An isoleucine sits among aspartates and glutamates on one strand of our target, a BIG2 domain-containing protein from a Lachnospiraceae bacterium. Facing it is a minibinder of 80 residues, folded into three helices. All the structures and outcomes described here are predicted by a model, and none comes from an experiment.

Target sequence: MKKYAALLVLSLALAGCGKETDYVKSMELDEKNITVETDDIEDVEVRVEIVGNASREVTAVSSDPSLVSVEAWEDDEEPGLSYVDLETFEGTGEAEVTITSVGKDKNDREITEKVKVTVVDTPLEDDEDEAE

Starting binder: LMEKFLILVYNNTKIKFKRLSKKYSPKDVIKLLKKNYKKVVKLVRKRPKGKEKKEREEFLKKLKKLYEKKIKELEKRIKQ

Co-folded model of the target and the binder:
């Protein structure tokens, strides 16, 4: 009888304090405004810093997926680096991409950043070469 | 994985060739493809080099051939 009572007390003590030691410290984007041609691909780099064992993953959502399709994926060599790939189609216009940390910050909140994406027709202008 | 990204780039490139060819003359499309090629190469090369460097550079050889084939096709149309 005496040995098993101590194990019950120990299991209660393990409940519930991990989150203060494991959190997303910051999420930084390399661009928050980008212009992309129709039928093209660009990306936004996202760098997540963590403390402890928080998730480094991010998610991305487009306000208009038929204009700008998005997909986030982690780099396989640099911890905390993700790419948010932007794929455009035939249409022009503006969309907003919302990037959200999967892990929570020190205040138990998601970190959210927004990217304004402007989709334009492919221009004929030559920026580099005028002498022909 | 790098592989999914490279497939996306390749398929998107073919779509862009088709759409530009419908919108512009062969001469103008050749100019646009040369500019677009430089941009796509830069995008692909900014990915990390590690163990996937060989796969990336093999893809870039394949991509170069795709652009050259299309440009050659367009040049034939101009000469006719």
């Amino acid at each position: 009888m005496k040995k098993y009572a101590a194990l019950l007390v120990l299991s209660l003590a393990l409940a519930g304090c991990g989150k203060e030691t494991d959190y997303v410290k910051s999420m930084e984007l390399d661009e928050k405004n980008i212009t992309v041609e129709t039928d093209d691909i660009e990306d936004v780099e996202v760098r997540v810093e963590i403390v402890g064992n928080a998730s480094r993953e991010v998610t991305a959502v487009s306000s208009d997926p038929s204009l700008v399709s998005v997909e986030a994926w982690e780099d396989d060599e640099e911890p905390g680096l993700s790419y948010v790939d932007l794929e455009t189609f035939e249409g022009t216009g503006e969309a907003e991409v919302t990037i959200t940390s999967v892990g929570k910050d020190k205040n138990d909140r998601e970190i959210t950043e927004k990217v304004k994406v402007t989709v334009v027709d492919t221009p004929l202008e030559d920026d580099e070469d005028e002498a022909e | 994985l790098m592989e999914k990204f490279l497939i996306l780039v390749y398929n998107n490139t073919k779509i862009k060739f088709k759409r530009l060819s419908k919108k512009y003359s062969p001469k103008d499309v050749i100019k646009l493809l040369k500019k677009n090629y430089k941009k796509v190469v830069k995008l692909v090369r900014k990915r990390p080099k590690g163990k996937e460097k060989k796969e990336r550079e093999e893809f870039l050889k394949k991509l170069k051939k795709l652009y050259e084939k299309k440009i050659k096709e367009l040049e034939k149309r101009i000469k006719q």

That isoleucine is the target's I41, covered at the start by binder residues L8, V9 and N12 from helix 1 and L43 from helix 2. The site extends to the target's W73 and Y83, and to a loop carrying T122 and L124. Each mutant is made from, and compared with, the working design, meaning the best one so far.

## Mutant 1: N36H

Q: Binder N36, in helix 2, only grazes the target's D40. What happens with a histidine there?

A: Computed binding goes up, and N36H joins the working design. H36 hydrogen-bonds to D40, while binder K39 gains a hydrogen bond to the backbone of target I41. Histidine's slightly longer reach probably closes the gap.

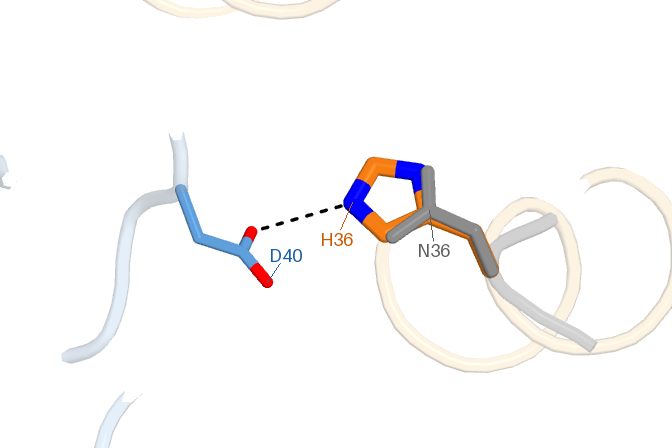
N36H beside target D40, with the old side chain in gray, the new one in orange and target residues in blue. These views use one predicted model apiece and draw its polar contacts as dashes; the text goes by what most predictions agree on, which may be fewer bonds.

## Mutant 2: K16N

Q: Binder K16, in helix 1, forms salt bridges with target E37 and D40, hydrogen-bonds to T122 and the T38 backbone, and rests against D39. How does asparagine compare?

A: The mutation is predicted to be very harmful. N16 makes only a hydrogen bond to the D39 backbone, and binder L8 and L20 lose target E87 and T122, respectively. A short, neutral amide apparently cannot hold this network together.

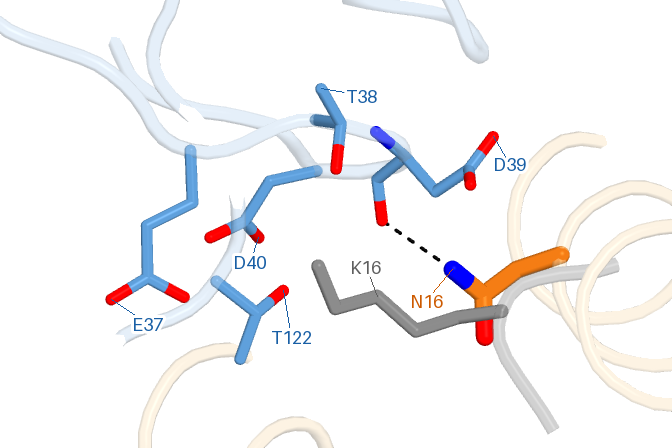
K16N with target E37, T38, D39, D40 and T122.

## Mutant 3: R19K and K39S

Q: In helix 1, binder R19 packs and pairs with target D39 and E90. In helix 2, K39 bridges to target D40 and E42 and hydrogen-bonds to the I41 backbone. What do R19K and K39S do together?

A: Computed binding goes down sharply. K19 keeps the salt bridges without the packing, S39 hardly reaches E42, and binder K16 loses its bridge to D40. Removing the charge at 39 is a plausible cause, but the mutations cannot be separated.

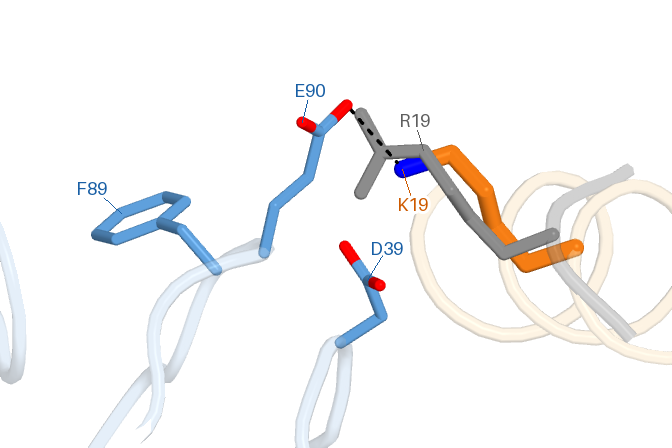
R19K near target D39, F89 and E90.

## Mutant 4: K46E

Q: Binder K46 ends helix 2, lying against target D43, E45 and Y83, with salt bridges to the acids and a backbone hydrogen bond to Y83. What if its charge is reversed?

A: K46E is computed to be unfavorable. The glutamate finds no lasting partner, probably because the target's acids repel it. Binder G50 also loses its backbone hydrogen bond to target E77, and L8 its contact with target E87.

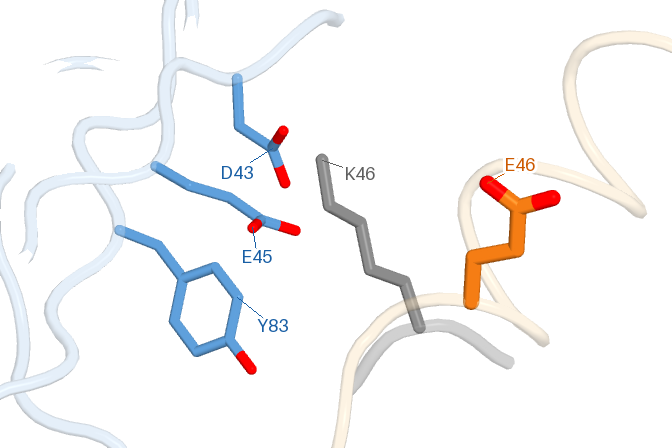
K46E opposite target D43, E45 and Y83.

## Mutant 5: Y24V

Q: From the loop after helix 1, binder Y24 hydrogen-bonds to the backbone of target T122 and leans on L124. How does valine fare?

A: The prediction is that it does harm. V24 still meets L124 but has no hydroxyl for the hydrogen bond, and binder D28 and L32 let go of L124. The tyrosine seems to hold this target loop against the binder.

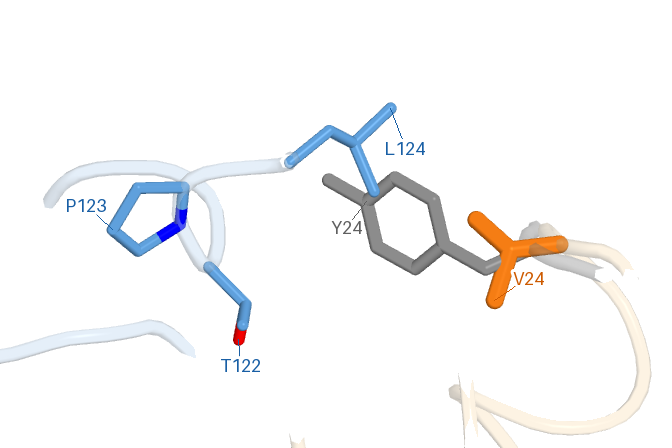
Y24V alongside target T122, P123 and L124.

## Mutant 6: K16L

Q: Binder K16 sits among target E37, T38, D39, D40 and T122. What follows if it becomes a hydrophobic leucine?

A: Computed binding falls steeply. The model cannot place the binder reliably, so there are no new contacts to read. Leucine presumably covers the acids while offering neither charge nor hydrogen bonds in return.

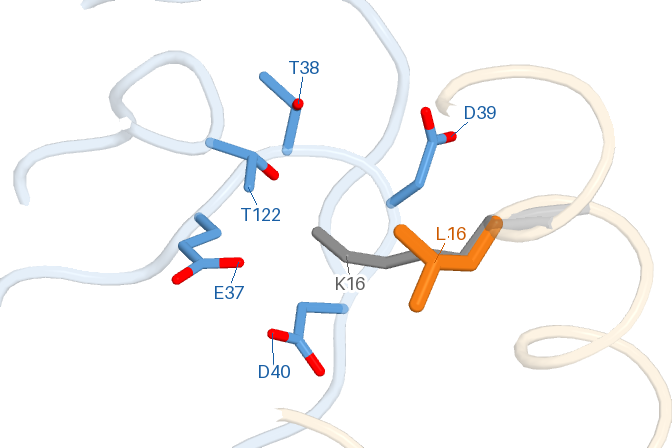
K16L laid onto the earlier design's pose, with target E37, T38, D39, D40 and T122.

## Mutant 7: I15F

Q: Binder I15, in helix 1, rests on target D39. What does an aromatic ring do here?

A: I15F is predicted to be harmful. F15 only brushes D39, and neighboring K16 loses its salt bridge to target D40. The larger ring may fit poorly and disturb the lysine.

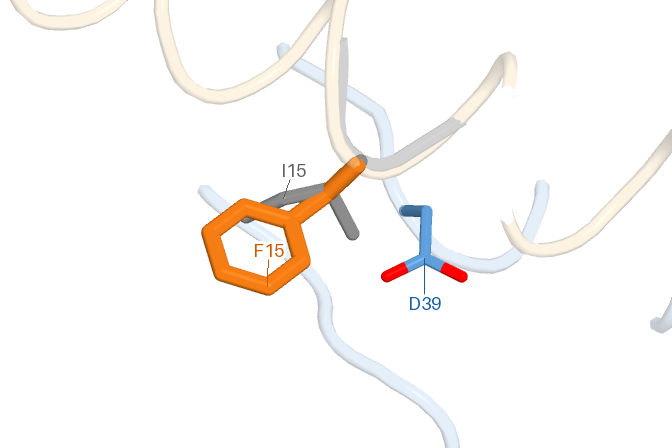
I15F next to target D39.

## Mutant 8: K49R

Q: Binder K49, in the loop after helix 2, makes glancing contact with target E77. Does arginine change anything?

A: Computed binding stays about level, and the mutation is not kept. R49 settles against E77 without a salt bridge, and contact at this edge probably adds little.

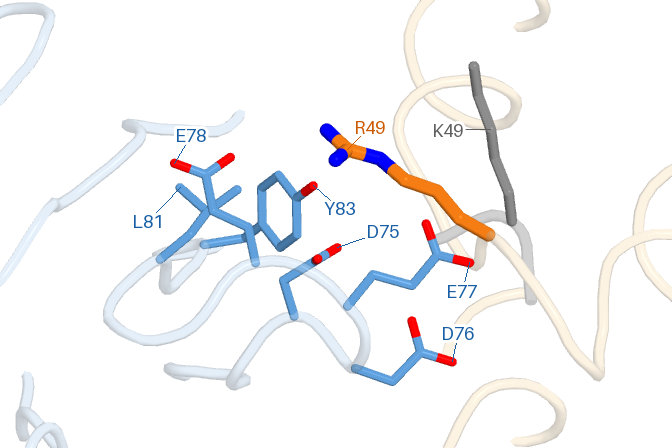
K49R with target D75, D76, E77, E78, L81 and Y83.

## Mutant 9: N12R

Q: Binder N12, in helix 1, lies against target D40 and I41. What comes of a long, positive arginine?

A: N12R is predicted to be harmless but no real help, so N12 stays. R12 forms salt bridges with target D39 and E87, hydrogen-bonds to the T88 backbone and contacts I41 and F89. These gains do not explain the flat outcome; perhaps ordering and desolvating the arginine costs as much as it earns.

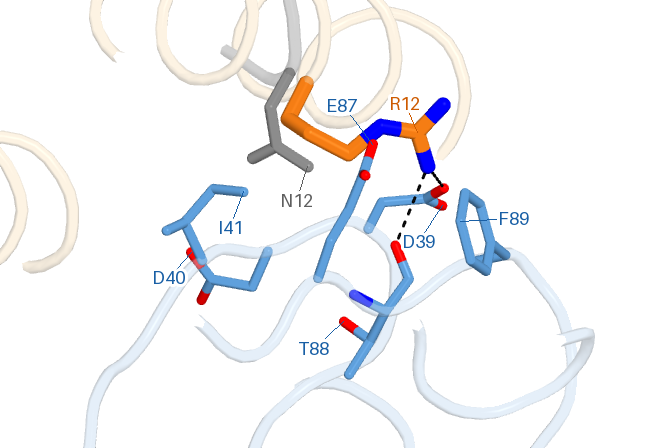
N12R among target D39, D40, I41, E87, T88 and F89.

## Mutant 10: D28I and R47V

Q: Binder D28, in helix 2, touches target L124, while loop residue R47 bridges to target D43 and D85 and lies on Y83. What if both turn hydrophobic, through D28I and R47V?

A: The pair is computed to be strongly unfavorable, and no dependable arrangement of the complex emerges. Losing the arginine's salt bridges is a likely reason, although neither mutation is tested alone.

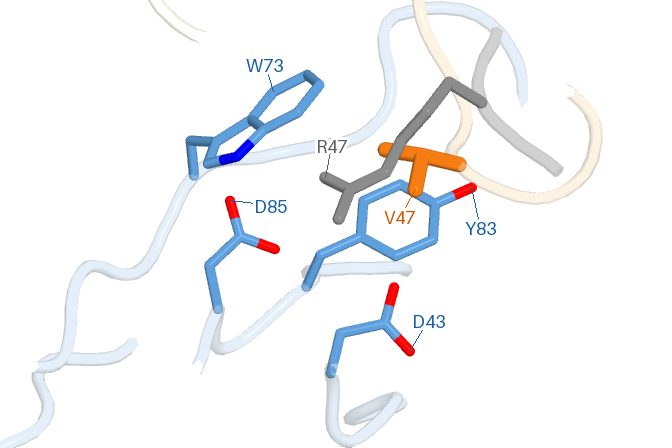
R47V laid onto the earlier design's pose, with target D43, W73, Y83 and D85.

## Mutant 11: K46I

Q: Return to binder K46, which engages target D43, E45 and Y83. Where does an uncharged isoleucine leave the design?

A: It ends up far lower in computed binding. I46 merely skims E45 and Y83. Both glutamate and isoleucine fall short, which suggests that the loss of lysine's reach and charge matters, beyond any repulsion. The contacts do not explain why isoleucine costs more.

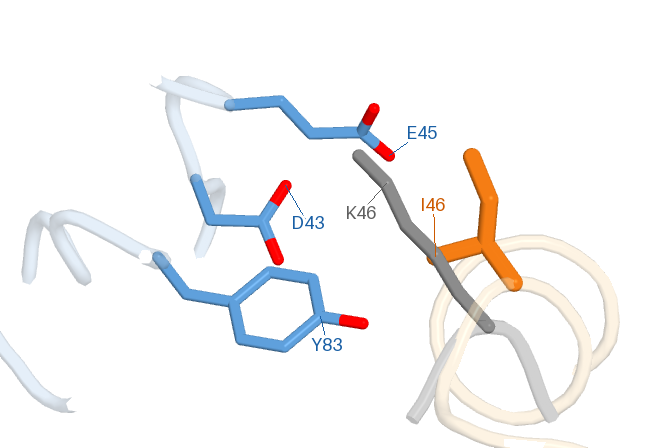
K46I facing target D43, E45 and Y83.

## Mutant 12: L8Y

Q: Binder L8, in helix 1, nestles against target I41 and E87. What is the effect of tyrosine?

A: A large drop in binding is predicted. Y8 keeps those partners and even hydrogen-bonds to E87, but binder F5 and K46 lose their packing against target D85 and E45, respectively. The bulky ring may shift how the whole binder sits.

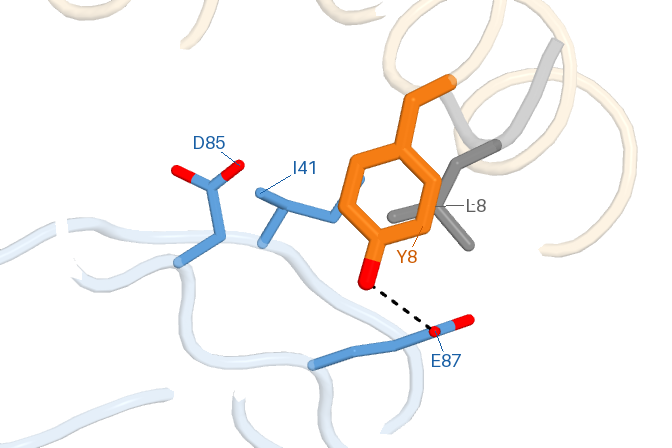
L8Y with target I41, D85 and E87.

## Mutant 13: K4R and N12V

Q: In the working design's helix 1, K4 scarcely reaches target E71, and N12 contacts target D40 and I41. How do K4R and N12V fare together?

A: They are predicted to be helpful, and both enter the working design. R4 forms a salt bridge with E71, and V12 fits against target D39, D40, I41 and E87. Binder H36 and K39 add packing with target D40 and E42, respectively, though L8 loses E87. The salt bridge, the nonpolar cover over I41, or both could be responsible.

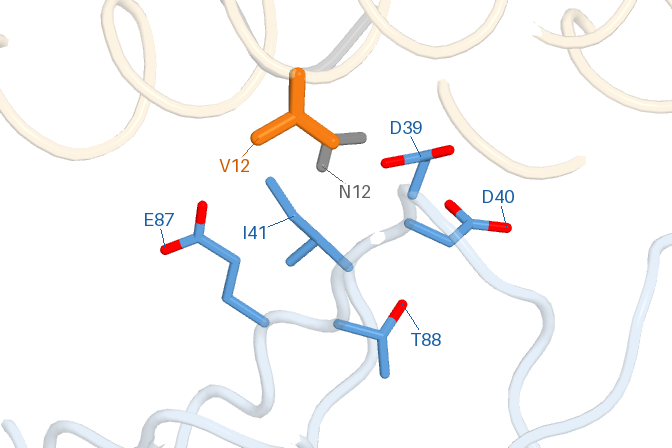
N12V amid target D39, D40, I41, E87 and T88.

## Mutant 14: K16D

Q: Binder K16 still pairs with target E37 and D40 and contacts T38, D39 and T122. What about aspartate?

A: K16D is computed to be highly unfavorable, leaving the binder's position uncertain. Like charges probably repel. Polar, hydrophobic and acidic replacements all do badly, which points to a need for a long, positive hydrogen-bond donor.

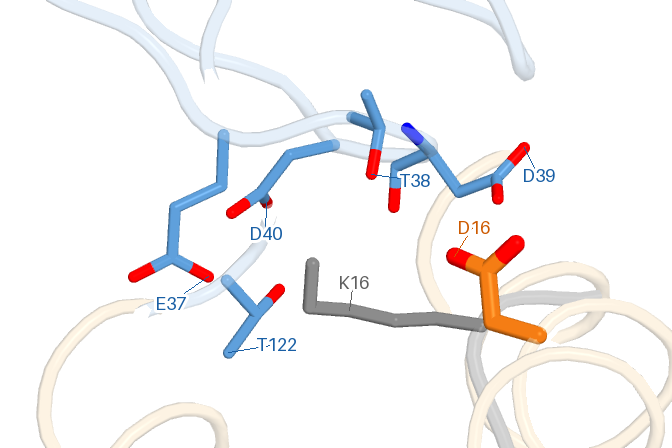
K16D laid onto the earlier design's pose, with target E37, T38, D39, D40 and T122.

## Mutant 15: R19W and K31E

Q: Binder R19 forms salt bridges with target D39 and E90, and K31, in helix 2, with target D126. What results from R19W plus K31E?

A: Computed binding goes down a long way, and the model settles on no trustworthy complex. Each mutation removes a positive charge facing an acid, so either could contribute, as could tryptophan's bulk.

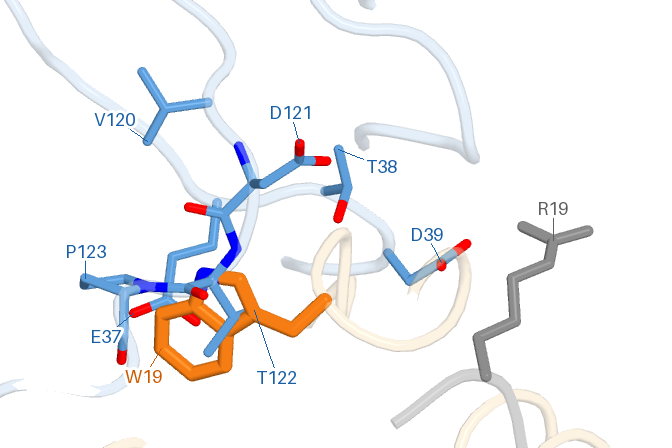
R19W laid onto the earlier design's pose, with target E37 to D39 and V120 to P123.

## Mutant 16: K49R

Q: With R4 and V12 in place, binder loop residue K49 still just brushes target E77. What does arginine do in this setting?

A: It is again computed to be neutral and is left out. This time R49 only grazes E77, so the two positive side chains seem interchangeable here.

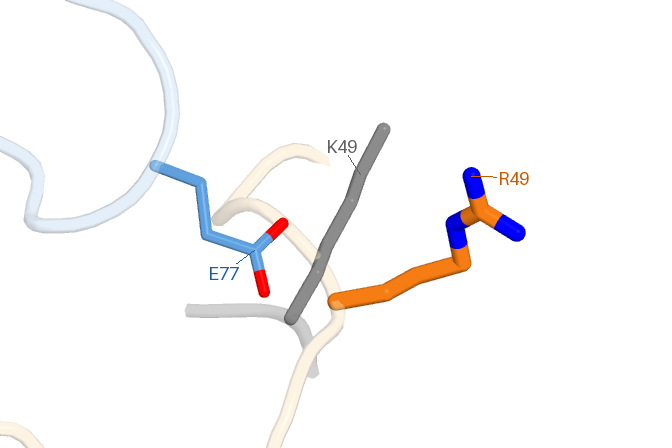
K49R near target E77.

## Mutant 17: L1S

Q: L1, at the binder's amino terminus, has no consistent contact with the target. Does serine make a difference?

A: The mutation is computed to be favorable and is carried forward. S1 lightly touches target E71 and W73, binder M2 now lies against W73, and L8 regains target E87. Serine often caps the start of a helix, so it may act indirectly by positioning its neighbors.

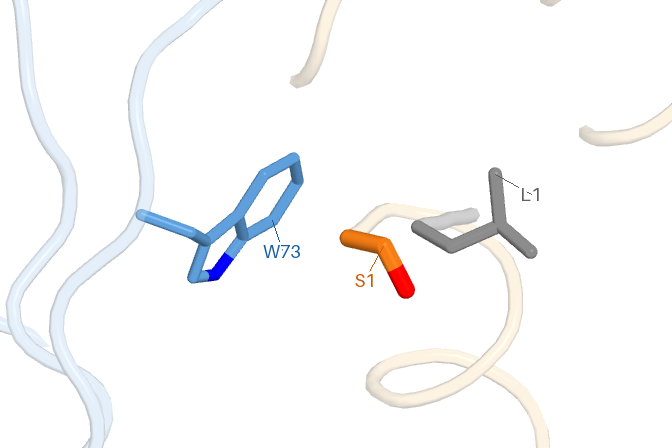
L1S beside target W73.

## Mutant 18: R77K

Q: Binder R77, in helix 3, has no regular partner on the target. What happens when it becomes lysine?

A: Predicted binding hardly moves, and R77 remains. K77 likewise makes no stable contact, and keeping the same charge away from the interface presumably alters little.

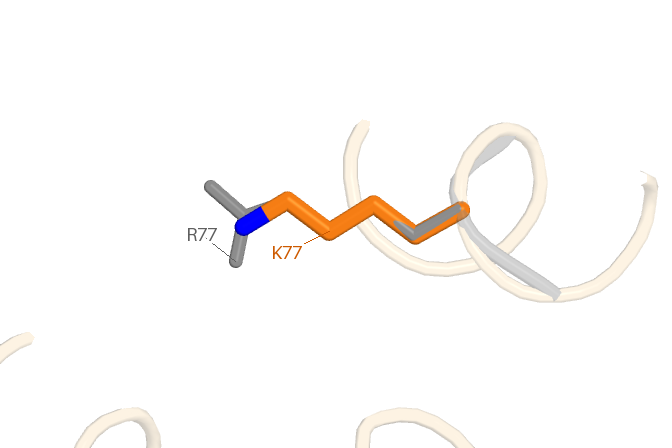
R77K, with no target residue close enough to draw.

## Mutant 19: E52R

Q: Binder E52, in helix 3, sits near the similarly charged target D76. What does a switch to arginine bring?

A: It is predicted to be harmless, with no clear gain, and is not adopted. R52 meets D76 in a salt bridge, so the contacts alone do not account for the result. Water may screen charges at this rim.

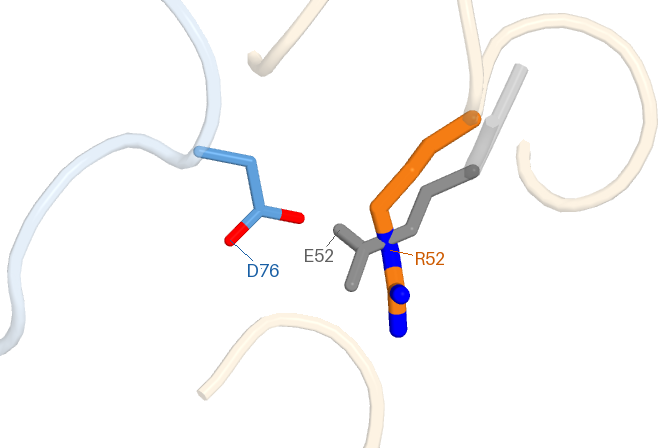
E52R opposite target D76.

## What this target wants

The best design overall carries L1S, K4R, N12V and N36H, and its computed binding is far better than that of the starting binder.

Final binder: SMERFLILVYNVTKIKFKRLSKKYSPKDVIKLLKKHYKKVVKLVRKRPKGKEKKEREEFLKKLKKLYEKKIKELEKRIKQ

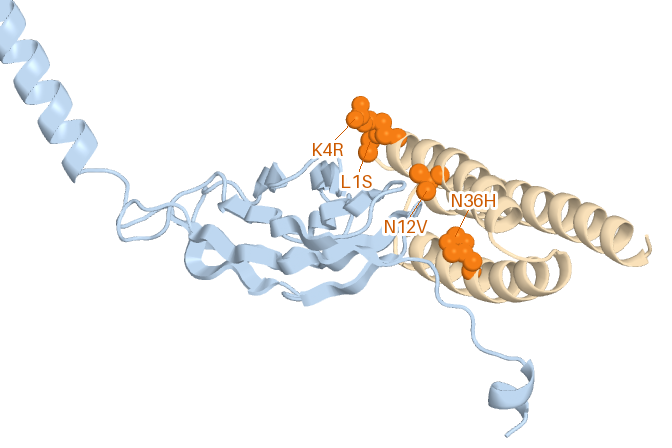
The whole final complex, with the target in pale blue, the binder in pale orange and side chains that differ from the start as orange spheres.

Above all, the predictions favor long, positive side chains reaching into the target's acidic clusters. The clearest cases are binder K16, against target E37 and D40, and K46, against D43 and E45. Binder R19, K39 and R47 appear to do similar work, though they are changed only in paired mutations.

Around target I41, the favored design uses aliphatic side chains at binder positions 8, 9, 12 and 43, while M2 and F5 cover target W73. V12 shares its credit with R4, which pairs with target E71. The predictions also prefer histidine at 36 to reach target D40, tyrosine at 24 to hold the backbone of target T122, and serine over leucine at position 1.

They argue against removing the positive charge at 16 or 46 and against aromatic bulk at 8 or 15. They also give no reason to add arginine wherever an acid is near: at 12, 49 and 52 it leaves computed binding about the same.